# Side chains at the interface of a minibinder and a DUF600 protein

The target is a DUF600 domain-containing protein from Pseudomonas.

Target sequence: MTEDKIYQRLGQLLVDEAPESAMRVIVDVELSPEDDHCQLLFDYVDGKGERDWFSPSSGEVDRIVMNSLVALRKLHRAQNLTAGLPAWNACEIAMDIVGGKLEIDFRYDETLYLQTD

Starting minibinder: QYLKLEITFDEIKEILEKGSKEEKLALIKKLKEFVIENGVDLYIPVYRPGRRPRFFTFMIVPPEEEEEQ

Predicted starting complex, target first:
């Protein structure tokens, strides 16, 4: 699946899941280096700019988000000519419900998910 | 559906929220093994009063097609 198709699937999913009052949806993600587990936080921002959390409608939402990000991270590794650490281990997905625009901000934080030292 | 974990979902949620680093890592290992052994995904919502819920997902990872061994 191409990167553009991954973004389109995530965008449509978040539009479908957004609370009725949502102007923006935000998903905070921590994705394991092994691609086999993740932690998700789902928030929305309403028309007054107030932020609150929401639950996805089912585990299928969680699965699509995680699978999409695993696929995206594999593409990012393949685009770099070196095999090494994951390109990122966390991201923030932001979907502008009104404008129909999805952005993902990636980061690598060595302190995430518990230090093993 | 059959759960062959020697731990309840309530205990899992407590460890993921409040467990020590060592307890969390041991639990994560068990959950990953359970996922693989049973061919199922796990979706664990953790709700706490006054805190944002956390949604934990464990899945089987498909092997990469061009792995050299």
């Amino acid at each position: 699946m191409t990167e553009d198709k991954i973004y389109q699937r995530l965008g449509q999913l978040l539009v479908d899941e957004a609370p009725e009052s949502a102007m923006r949806v935000i998903v905070d993600v921590e994705l394991s280096p092994e691609d086999d587990h993740c932690q998700l936080l789902f928030d929305y921002v309403d028309g007054k700019g107030e932020r609150d959390w929401f639950s996805p409608s089912s585990g299928e939402v969680d699965r699509i988000v995680m699978n999409s990000l695993v696929a995206l991270r594999k593409l990012h590794r393949a685009q770099n000519l070196t095999a090494g650490l994951p390109a990122w281990n966390a991201c923030e997905i932001a979907m502008d419900i009104v404008g129909g625009k999805l952005e993902i901000d990636f980061r690598y934080d060595e302190t995430l998910y518990l230090q093993t030292d | 559906q059959y759960l062959k974990l020697e731990i309840t979902f309530d205990e899992i949620k407590e460890i993921l929220e409040k467990g020590s680093k060592e307890e969390k890592l041991a639990l994560i290992k068990k959950l990953k093994e359970f996922v693989i052994e049973n061919g199922v995904d796990l979706y664990i919502p953790v709700y706490r009063p006054g805190r944002r819920p956390r949604f934990f997902t464990f899945m089987i990872v498909p092997p990469e097609e061009e792995e050299e061994q």

All structures and binding effects described here are computed predictions, and none is an experimental measurement.

## Charged contacts and the paired strand

The first mutant of the binder is p.Leu25Ser + p.Lys32Asn + p.Arg52Tyr. Leu25 has no lasting target contact, but Lys32, also on helix 2, forms salt bridges with target Glu34 and Asp36, and loop residue Arg52 pairs with target Asp28 and Asp43. Placed in the starting sequence, these substitutions shift predicted binding very unfavorably. No reliable binding pose emerges, plausibly because two acidic patches lose their positive partners at once. The starting design remains the parent sequence, which is replaced only when a mutant improves on it.

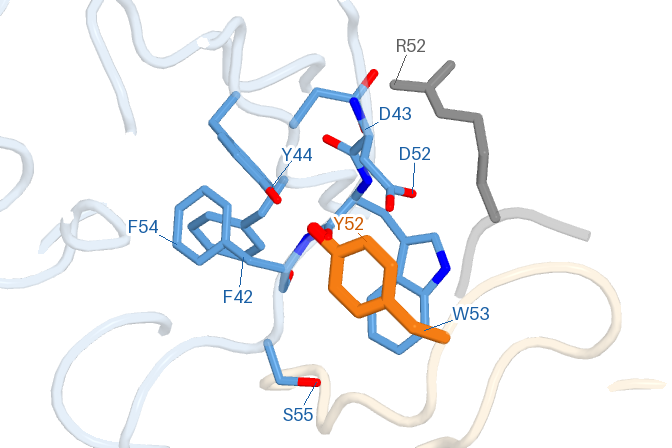
Binder p.Arg52Tyr is laid onto the parent's pose, with the old side chain gray, the new one orange, and target residues including Asp43 and Trp53 blue. Only one of the repeated predictions is pictured each time, with dashes for its possible hydrogen bonds; the description keeps to bonds found in a majority of the models.

In p.Ile28Asn + p.Phe56Tyr, the original isoleucine rests against target His37 and Tyr113, and the phenylalanine, on binder strand 2, against target Gln39. With this mutant, binding is expected to fall far below that of the parent sequence. The complex is too uncertain to read, although a polar amide could be a poor substitute for isoleucine's hydrophobic surface.

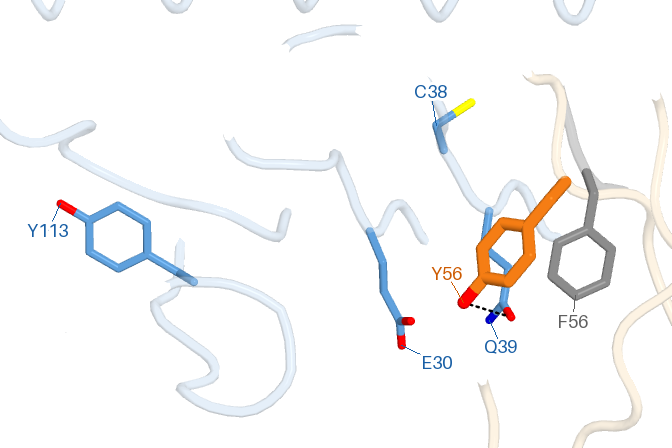
Binder p.Phe56Tyr is shown with target Glu30, Cys38, Gln39 and Tyr113.

Next is p.Asp41Glu + p.Phe55Tyr. Binder Asp41 only grazes target Arg63, whereas Phe55 makes a backbone hydrogen bond with target Leu40 and nestles among Leu40, Phe42, Ser55 and Pro56. Predicted affinity holds roughly steady, so neither substitution is kept. The longer Glu41 forms a salt bridge with target Arg63, while the binder repositions and its Tyr55 lies against target Trp53. Gains and losses may cancel.

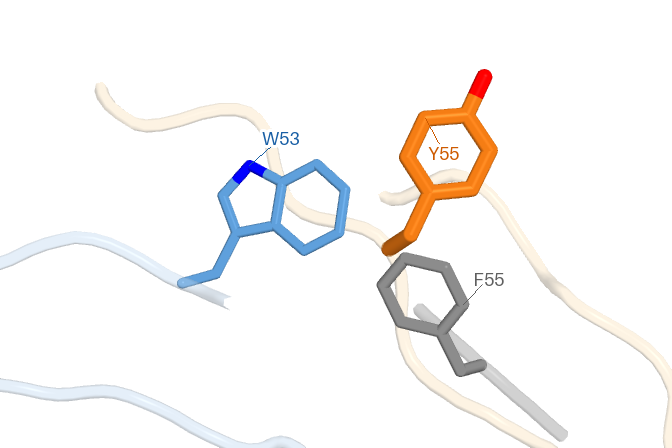
Binder p.Phe55Tyr appears beside target Trp53, with the old binder laid onto the new pose.

The pair p.Lys32His + p.Pro53Leu changes the lysine that bridges target Glu34 and Asp36 and a loop proline lying against target Trp53. In the parent sequence, it moves modelled binding sharply in the unfavorable direction. The binder cannot be placed with confidence. Histidine is mostly uncharged at neutral pH and leucine lacks proline's backbone restraint, so either could be responsible.

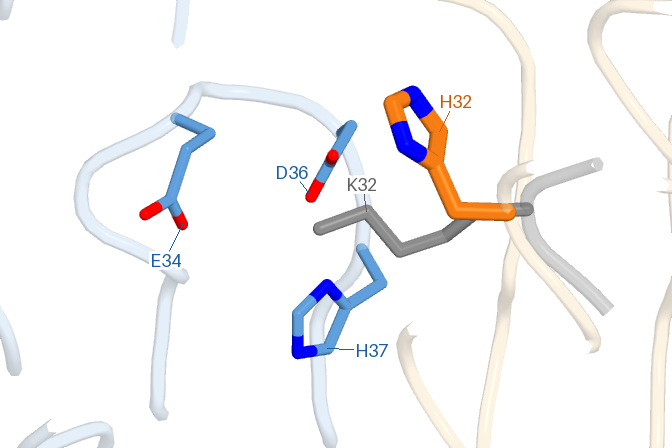
Binder p.Lys32His is shown with target Glu34, Asp36 and His37.

In p.Lys21Ile + p.Pro53Asp + p.Pro62Asn, the outgoing residues touch target Leu114, Trp53 and, faintly, Lys74, respectively. Binding is expected to decrease relative to the parent sequence. In an altered pose, Ile21 only brushes target Thr111, Asp53 scarcely reaches target Trp53, and Asn62 has no stable partner. Binder Tyr47 also lets go of target Trp53 and Ser55, suggesting that poorer packing around the tryptophan contributes.

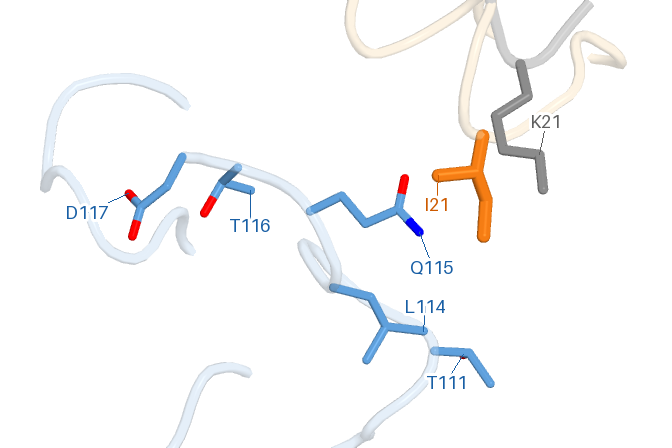
Binder p.Lys21Ile is shown with target residues including Thr111 and Leu114.

The mutant p.Arg54Glu + p.Pro62Arg reverses the charge of a strand 2 residue lying across target Gln39 and Leu41, and replaces the proline near target Lys74. Its predicted affinity declines. Glu54 retains only target Leu41, Arg62 skims target Arg63, and the binder moves, again losing its Tyr47 contacts. A carboxylate may be ill suited to this partly hydrophobic spot on an acidic target.

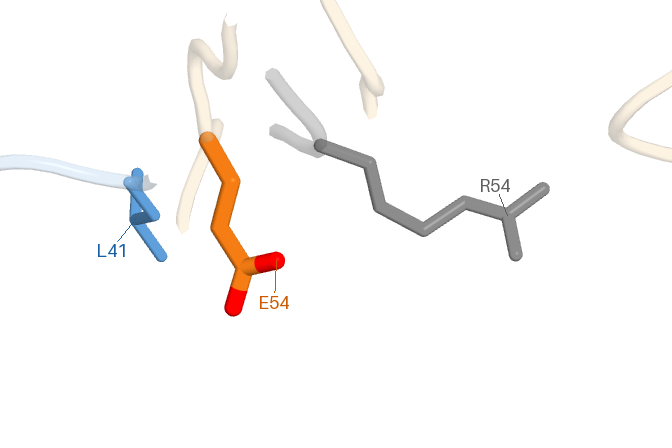
Binder p.Arg54Glu appears beside target Leu41, with the old binder laid onto the new pose.

With p.Leu27Val + p.Arg54Ile, the same arginine over target Gln39 and Leu41 changes alongside a helix 2 leucine that has no persistent target contact. Introduced into the parent sequence, the pair shifts predicted binding favorably, and both are carried forward. Ile54 keeps both target neighbors and Val27 stays out of the interface, although binder Tyr47 loses its hydrogen bond to target Ser55. Ile54 is the likelier contributor, since a hydrophobic, beta-branched residue suits both a strand and a neighboring leucine.

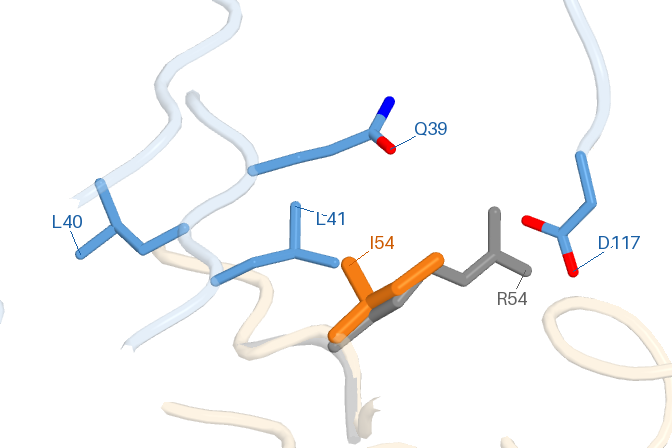
Binder p.Arg54Ile is shown with target Gln39, Leu40, Leu41 and Asp117.

## Strand 2 and its flanking loops

The mutant p.Arg48His + p.Met59Val alters two binder loops. Arg48 lightly touches target Leu41, while Met59 bonds through its backbone to target Asp36 and reaches Arg63, Met66 and Asn67 on a target helix. Binding is expected to drop steeply from the new parent sequence. His48 makes no lasting contact. Val59 keeps the backbone bond and touches target Asp36 and Met66, but appears too short to cover the rest of the helical patch.

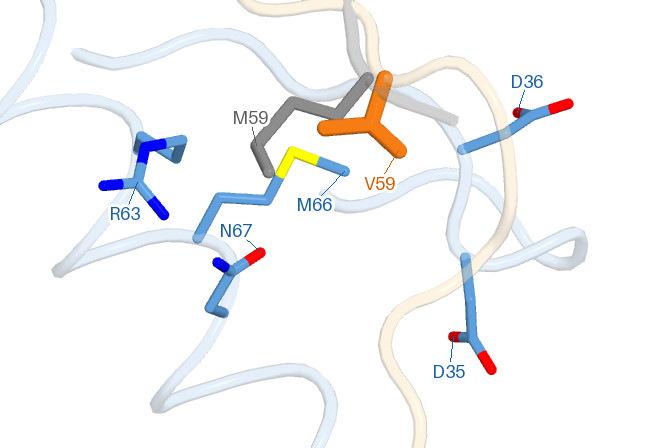
Binder p.Met59Val is shown with target residues including Asp36, Arg63, Met66 and Asn67.

In p.Lys32Tyr + p.Pro53Ile, the binder residues changed are again the partner of target Glu34 and Asp36 and the proline against target Trp53. Computed affinity declines greatly, and no dependable pose is found. Loss of the positive charge is a recurring suspect, though the proline substitution prevents a clean assignment.

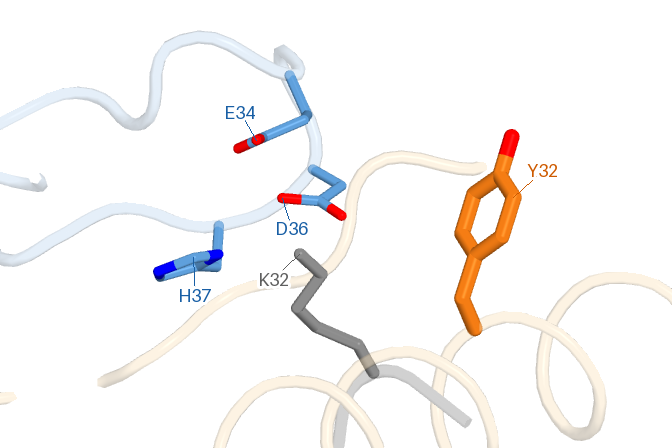
Binder p.Lys32Tyr is shown with target Glu34, Asp36 and His37.

The pair p.Arg48Tyr + p.Phe55Ala replaces the arginine grazing target Leu41 and the ring seated among target Leu40, Phe42, Ser55 and Pro56. In the parent sequence, it shifts predicted binding very unfavorably. The new contacts are unresolved, but alanine's methyl group would probably leave most of the ring's space empty.

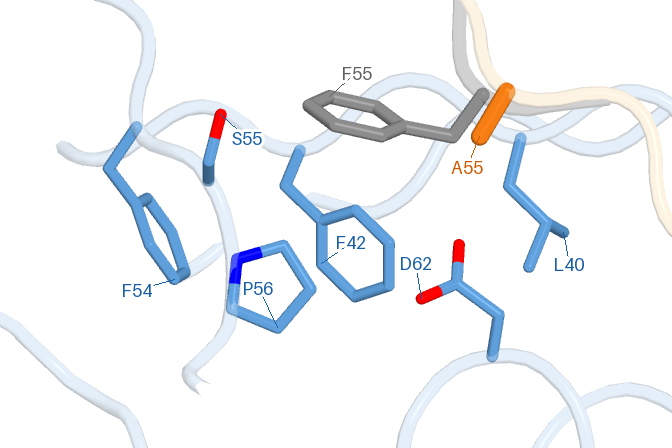
Binder p.Phe55Ala is shown with target residues including Leu40, Phe42 and Pro56.

Next comes p.Arg52His + p.Phe58Asn + p.Met59Asp. Arg52 pairs with target Asp28 and Asp43, Phe58 leans on target His37, and Met59 lies along the target helix around Met66. Binding is expected to be far weaker than for the parent sequence. Without a trustworthy pose, the cause remains open: the substitutions remove a positive charge and an aromatic surface, and may bring a negative charge close to target Asp36.

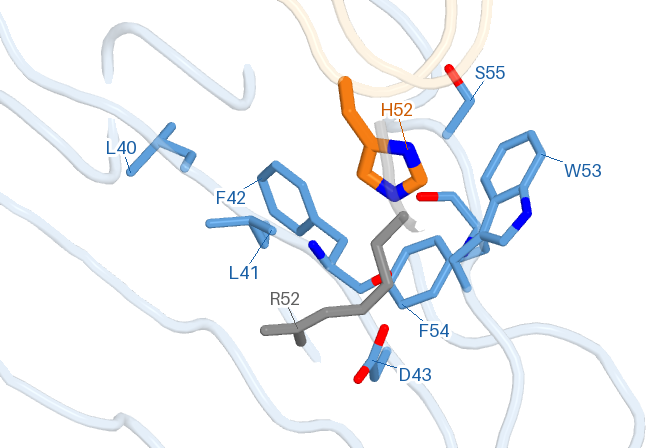
Binder p.Arg52His is laid onto the parent's pose near target Leu41, Asp43 and Trp53.

In p.Lys24Tyr + p.Phe55Leu, a helix 2 lysine just reaching target Thr116 changes together with the phenylalanine against target Leu40 and Phe42. Predicted affinity falls sharply, and the binder's placement becomes uncertain. Since the tyrosine mutant holds level while the alanine and leucine mutants do not, binder position 55 may need an aromatic ring, although none of these substitutions is tested alone.

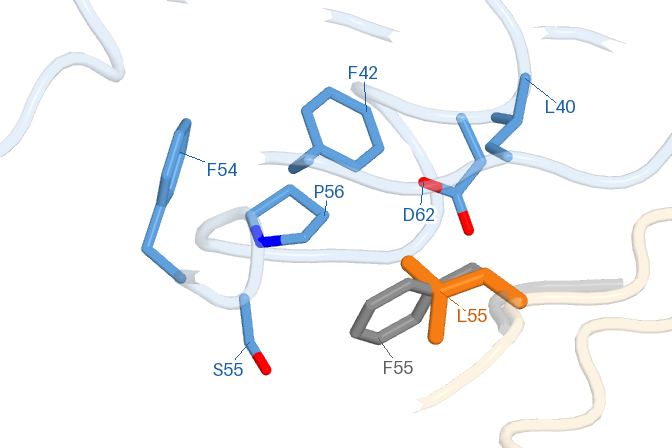
Binder p.Phe55Leu is shown with target residues including Leu40, Phe42 and Pro56.

The mutant p.Thr57Ala + p.Met59Arg changes two binder residues facing the target helix. Thr57 touches target Asp62 and Met66 and pairs with the backbone of target Cys38, while Met59 touches target Arg63, Met66 and Asn67. Placed in the parent sequence, the substitutions shift modelled binding favorably, and both are kept.

Ala57 preserves the backbone bond and the Met66 contact. Arg59 retains its backbone bond to target Asp36, lies against target Met66 and Val70, and adds hydrogen bonds to target Asn67 and the Asp35 backbone. Arginine seems to combine methionine's reach with a useful polar tip. Elsewhere, binder Tyr47 regains its bond to target Ser55, and binder Glu65 pairs with target Lys74, though it also approaches the like-charged Asp35.

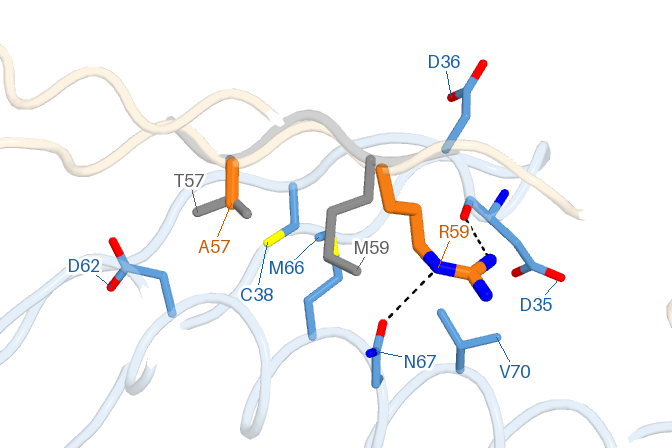
Binder p.Thr57Ala + p.Met59Arg is shown with target residues including Asp35, Cys38, Met66 and Asn67.

## The target helix, acidic loop and interface rim

In p.Leu25Met + p.Tyr43Val, the leucine now touches target Tyr113 and Leu114, and the tyrosine, on binder strand 1, covers target Gly59, Asp62 and Arg63. Binding is expected to stay about level with the parent sequence, which is retained. Met25 has no stable contact, and Val43 keeps only target Gly59 and Asp62. A new salt bridge from binder Asp41 to target Arg63 may compensate.

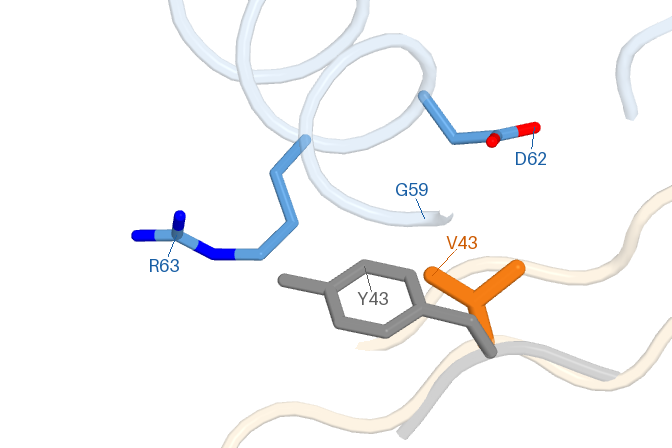
Binder p.Tyr43Val is shown with target Gly59, Asp62 and Arg63.

The mutant p.Lys32Arg + p.Arg51Lys + p.Phe56Tyr changes a lysine paired with target Asp36, a loop arginine paired with target Asp117, and the ring against target Gln39. Its predicted affinity improves, and it becomes the parent sequence. Arg32 keeps the salt bridge and adds contact with target His37, Lys51 has no regular partner, and Tyr56 stays on target Gln39. Arginine's broad, flat charged group may suit the acidic loop, but the credit cannot be divided. Tyr56 is evidently tolerated here, which points toward p.Ile28Asn as the problem in their earlier pairing.

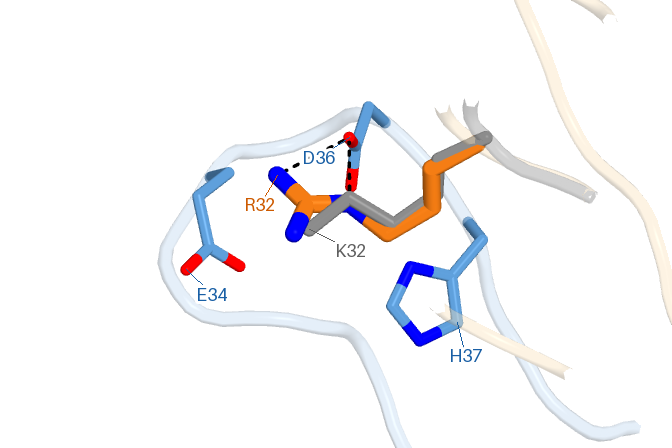
Binder p.Lys32Arg is shown with target Glu34, Asp36 and His37.

With p.Tyr43Phe + p.Tyr56Phe + p.Arg59Lys, hydroxyls come off the rings facing the target helix and target Gln39, and lysine replaces the arginine spanning target Asp35 and Val70. In the parent sequence, these substitutions shift predicted binding unfavorably. Both rings keep their neighbors. Lys59 still bonds to target Asp36 and Asn67 but loses Asp35 and Val70, suggesting that charge alone cannot replace arginine's shape and hydrogen bonding. Binder Arg52 also loses its salt bridge to target Asp28.

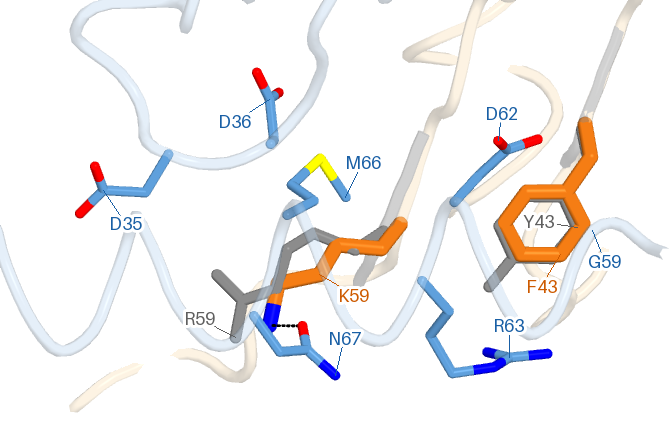
Binder p.Tyr43Phe + p.Arg59Lys is shown with target residues including Asp35, Asp62, Arg63 and Asn67.

In p.Lys21Arg + p.Ile54Ala, the lysine skims the target's tail around Leu114, and the isoleucine covers target Gln39 and Leu41. Binding is expected to decrease greatly relative to the parent sequence. Arg21 gains hydrogen bonds to the backbone of target Tyr113 and Leu114, and further polar contacts appear elsewhere, but Ala54 loses target Leu41. Hydrophobic packing at the strand may matter more than these additions.

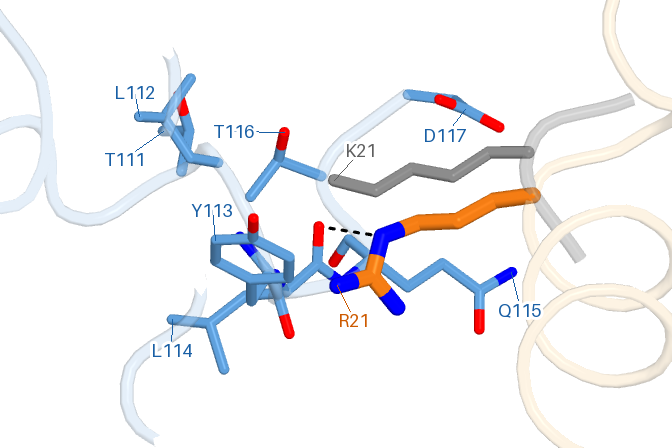
Binder p.Lys21Arg is shown with target residues including Tyr113, Leu114 and Gln115.

The pair p.Asp10Glu + p.Tyr43Val changes a helix 1 residue without a target partner and the tyrosine over target Gly59, Asp62 and Arg63. Predicted affinity holds about steady, and the parent sequence stays. Glu10 remains out of contact, while Val43 again gives up target Arg63, which binder Asp41 now touches. The ring at position 43 appears dispensable.

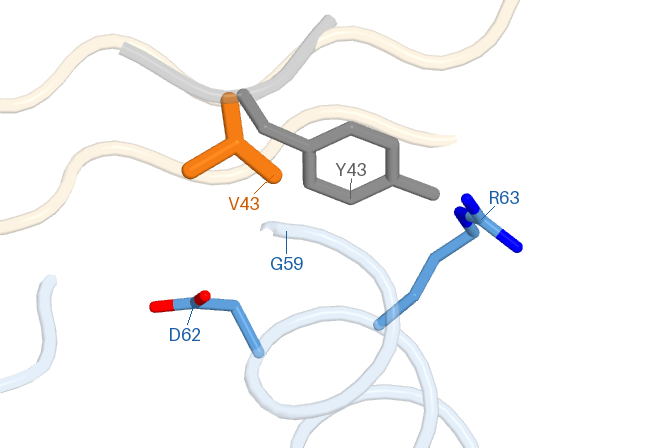
Binder p.Tyr43Val appears beside target Gly59, Asp62 and Arg63.

In p.Asp41Ser + p.Val61Leu, both binder positions lie in loops, the aspartate grazing target Arg63 and the valine resting on target Asp36. Placed in the parent sequence, the pair shifts computed binding unfavorably. Ser41 has no lasting contact, and Leu61 only brushes target Glu34 and Asp35. Either the lost charge near target Arg63 or a poorer fit of leucine could explain the decline.

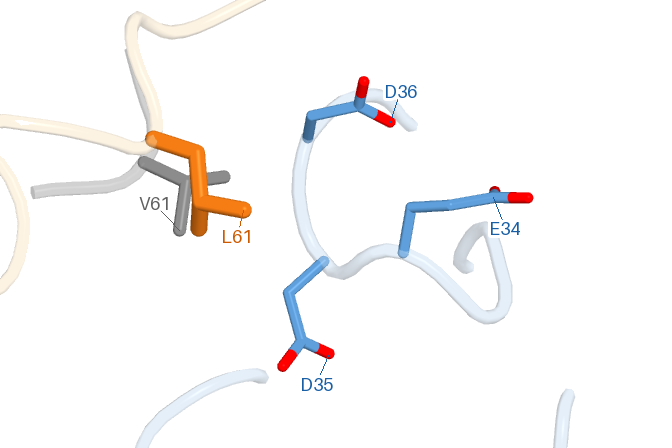
Binder p.Val61Leu is shown with target Glu34, Asp35 and Asp36.

## The interface as a whole

The best design carries p.Leu27Val + p.Lys32Arg + p.Arg51Lys + p.Arg54Ile + p.Phe56Tyr + p.Thr57Ala + p.Met59Arg. It is predicted to bind far better than the starting design, with a confidently modelled interface.

Final minibinder: QYLKLEITFDEIKEILEKGSKEEKLAVIKKLREFVIENGVDLYIPVYRPGKRPIFYAFRIVPPEEEEEQ

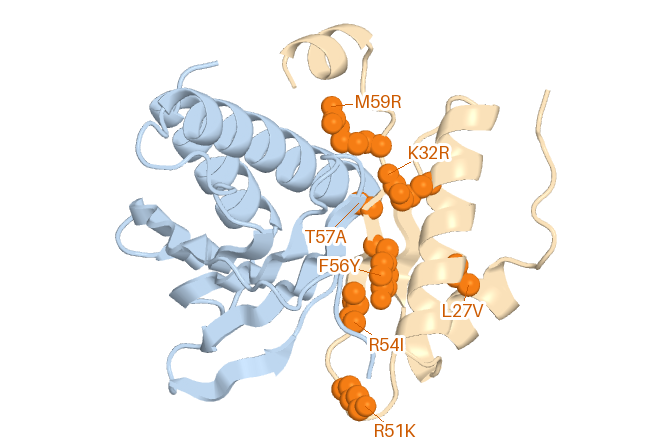
The final complex shows the target in pale blue and the binder in pale orange, with side chains that differ from the start as orange spheres.

The predictions favor a binder whose backbone at positions 55, 57 and 59 pairs with target Leu40, Cys38 and Asp36. Along this stretch they favor a branched hydrophobic side chain at 54 to cover target Leu41, an aromatic ring at 55, and arginine at 59 to link the target's acidic loop to its helix. Alanine suffices at 57, and the best design has aromatic residues at 56 and 58.

Around the strand, they favor positive charges at binder position 32, facing target Asp36, and at 52, facing target Asp28 and Asp43. Binder Ile28, Pro53 and Val61 seem worth retaining, whereas position 43 accepts valine as well as tyrosine.

Because every mutant combines substitutions, these preferences are inferences. With that limit, the predictions argue against removing the binder's charge at 32 or 52, putting a tiny or acidic residue at 54, losing the ring at 55, shortening 59, or trading central packing for hydrogen bonds at the rim.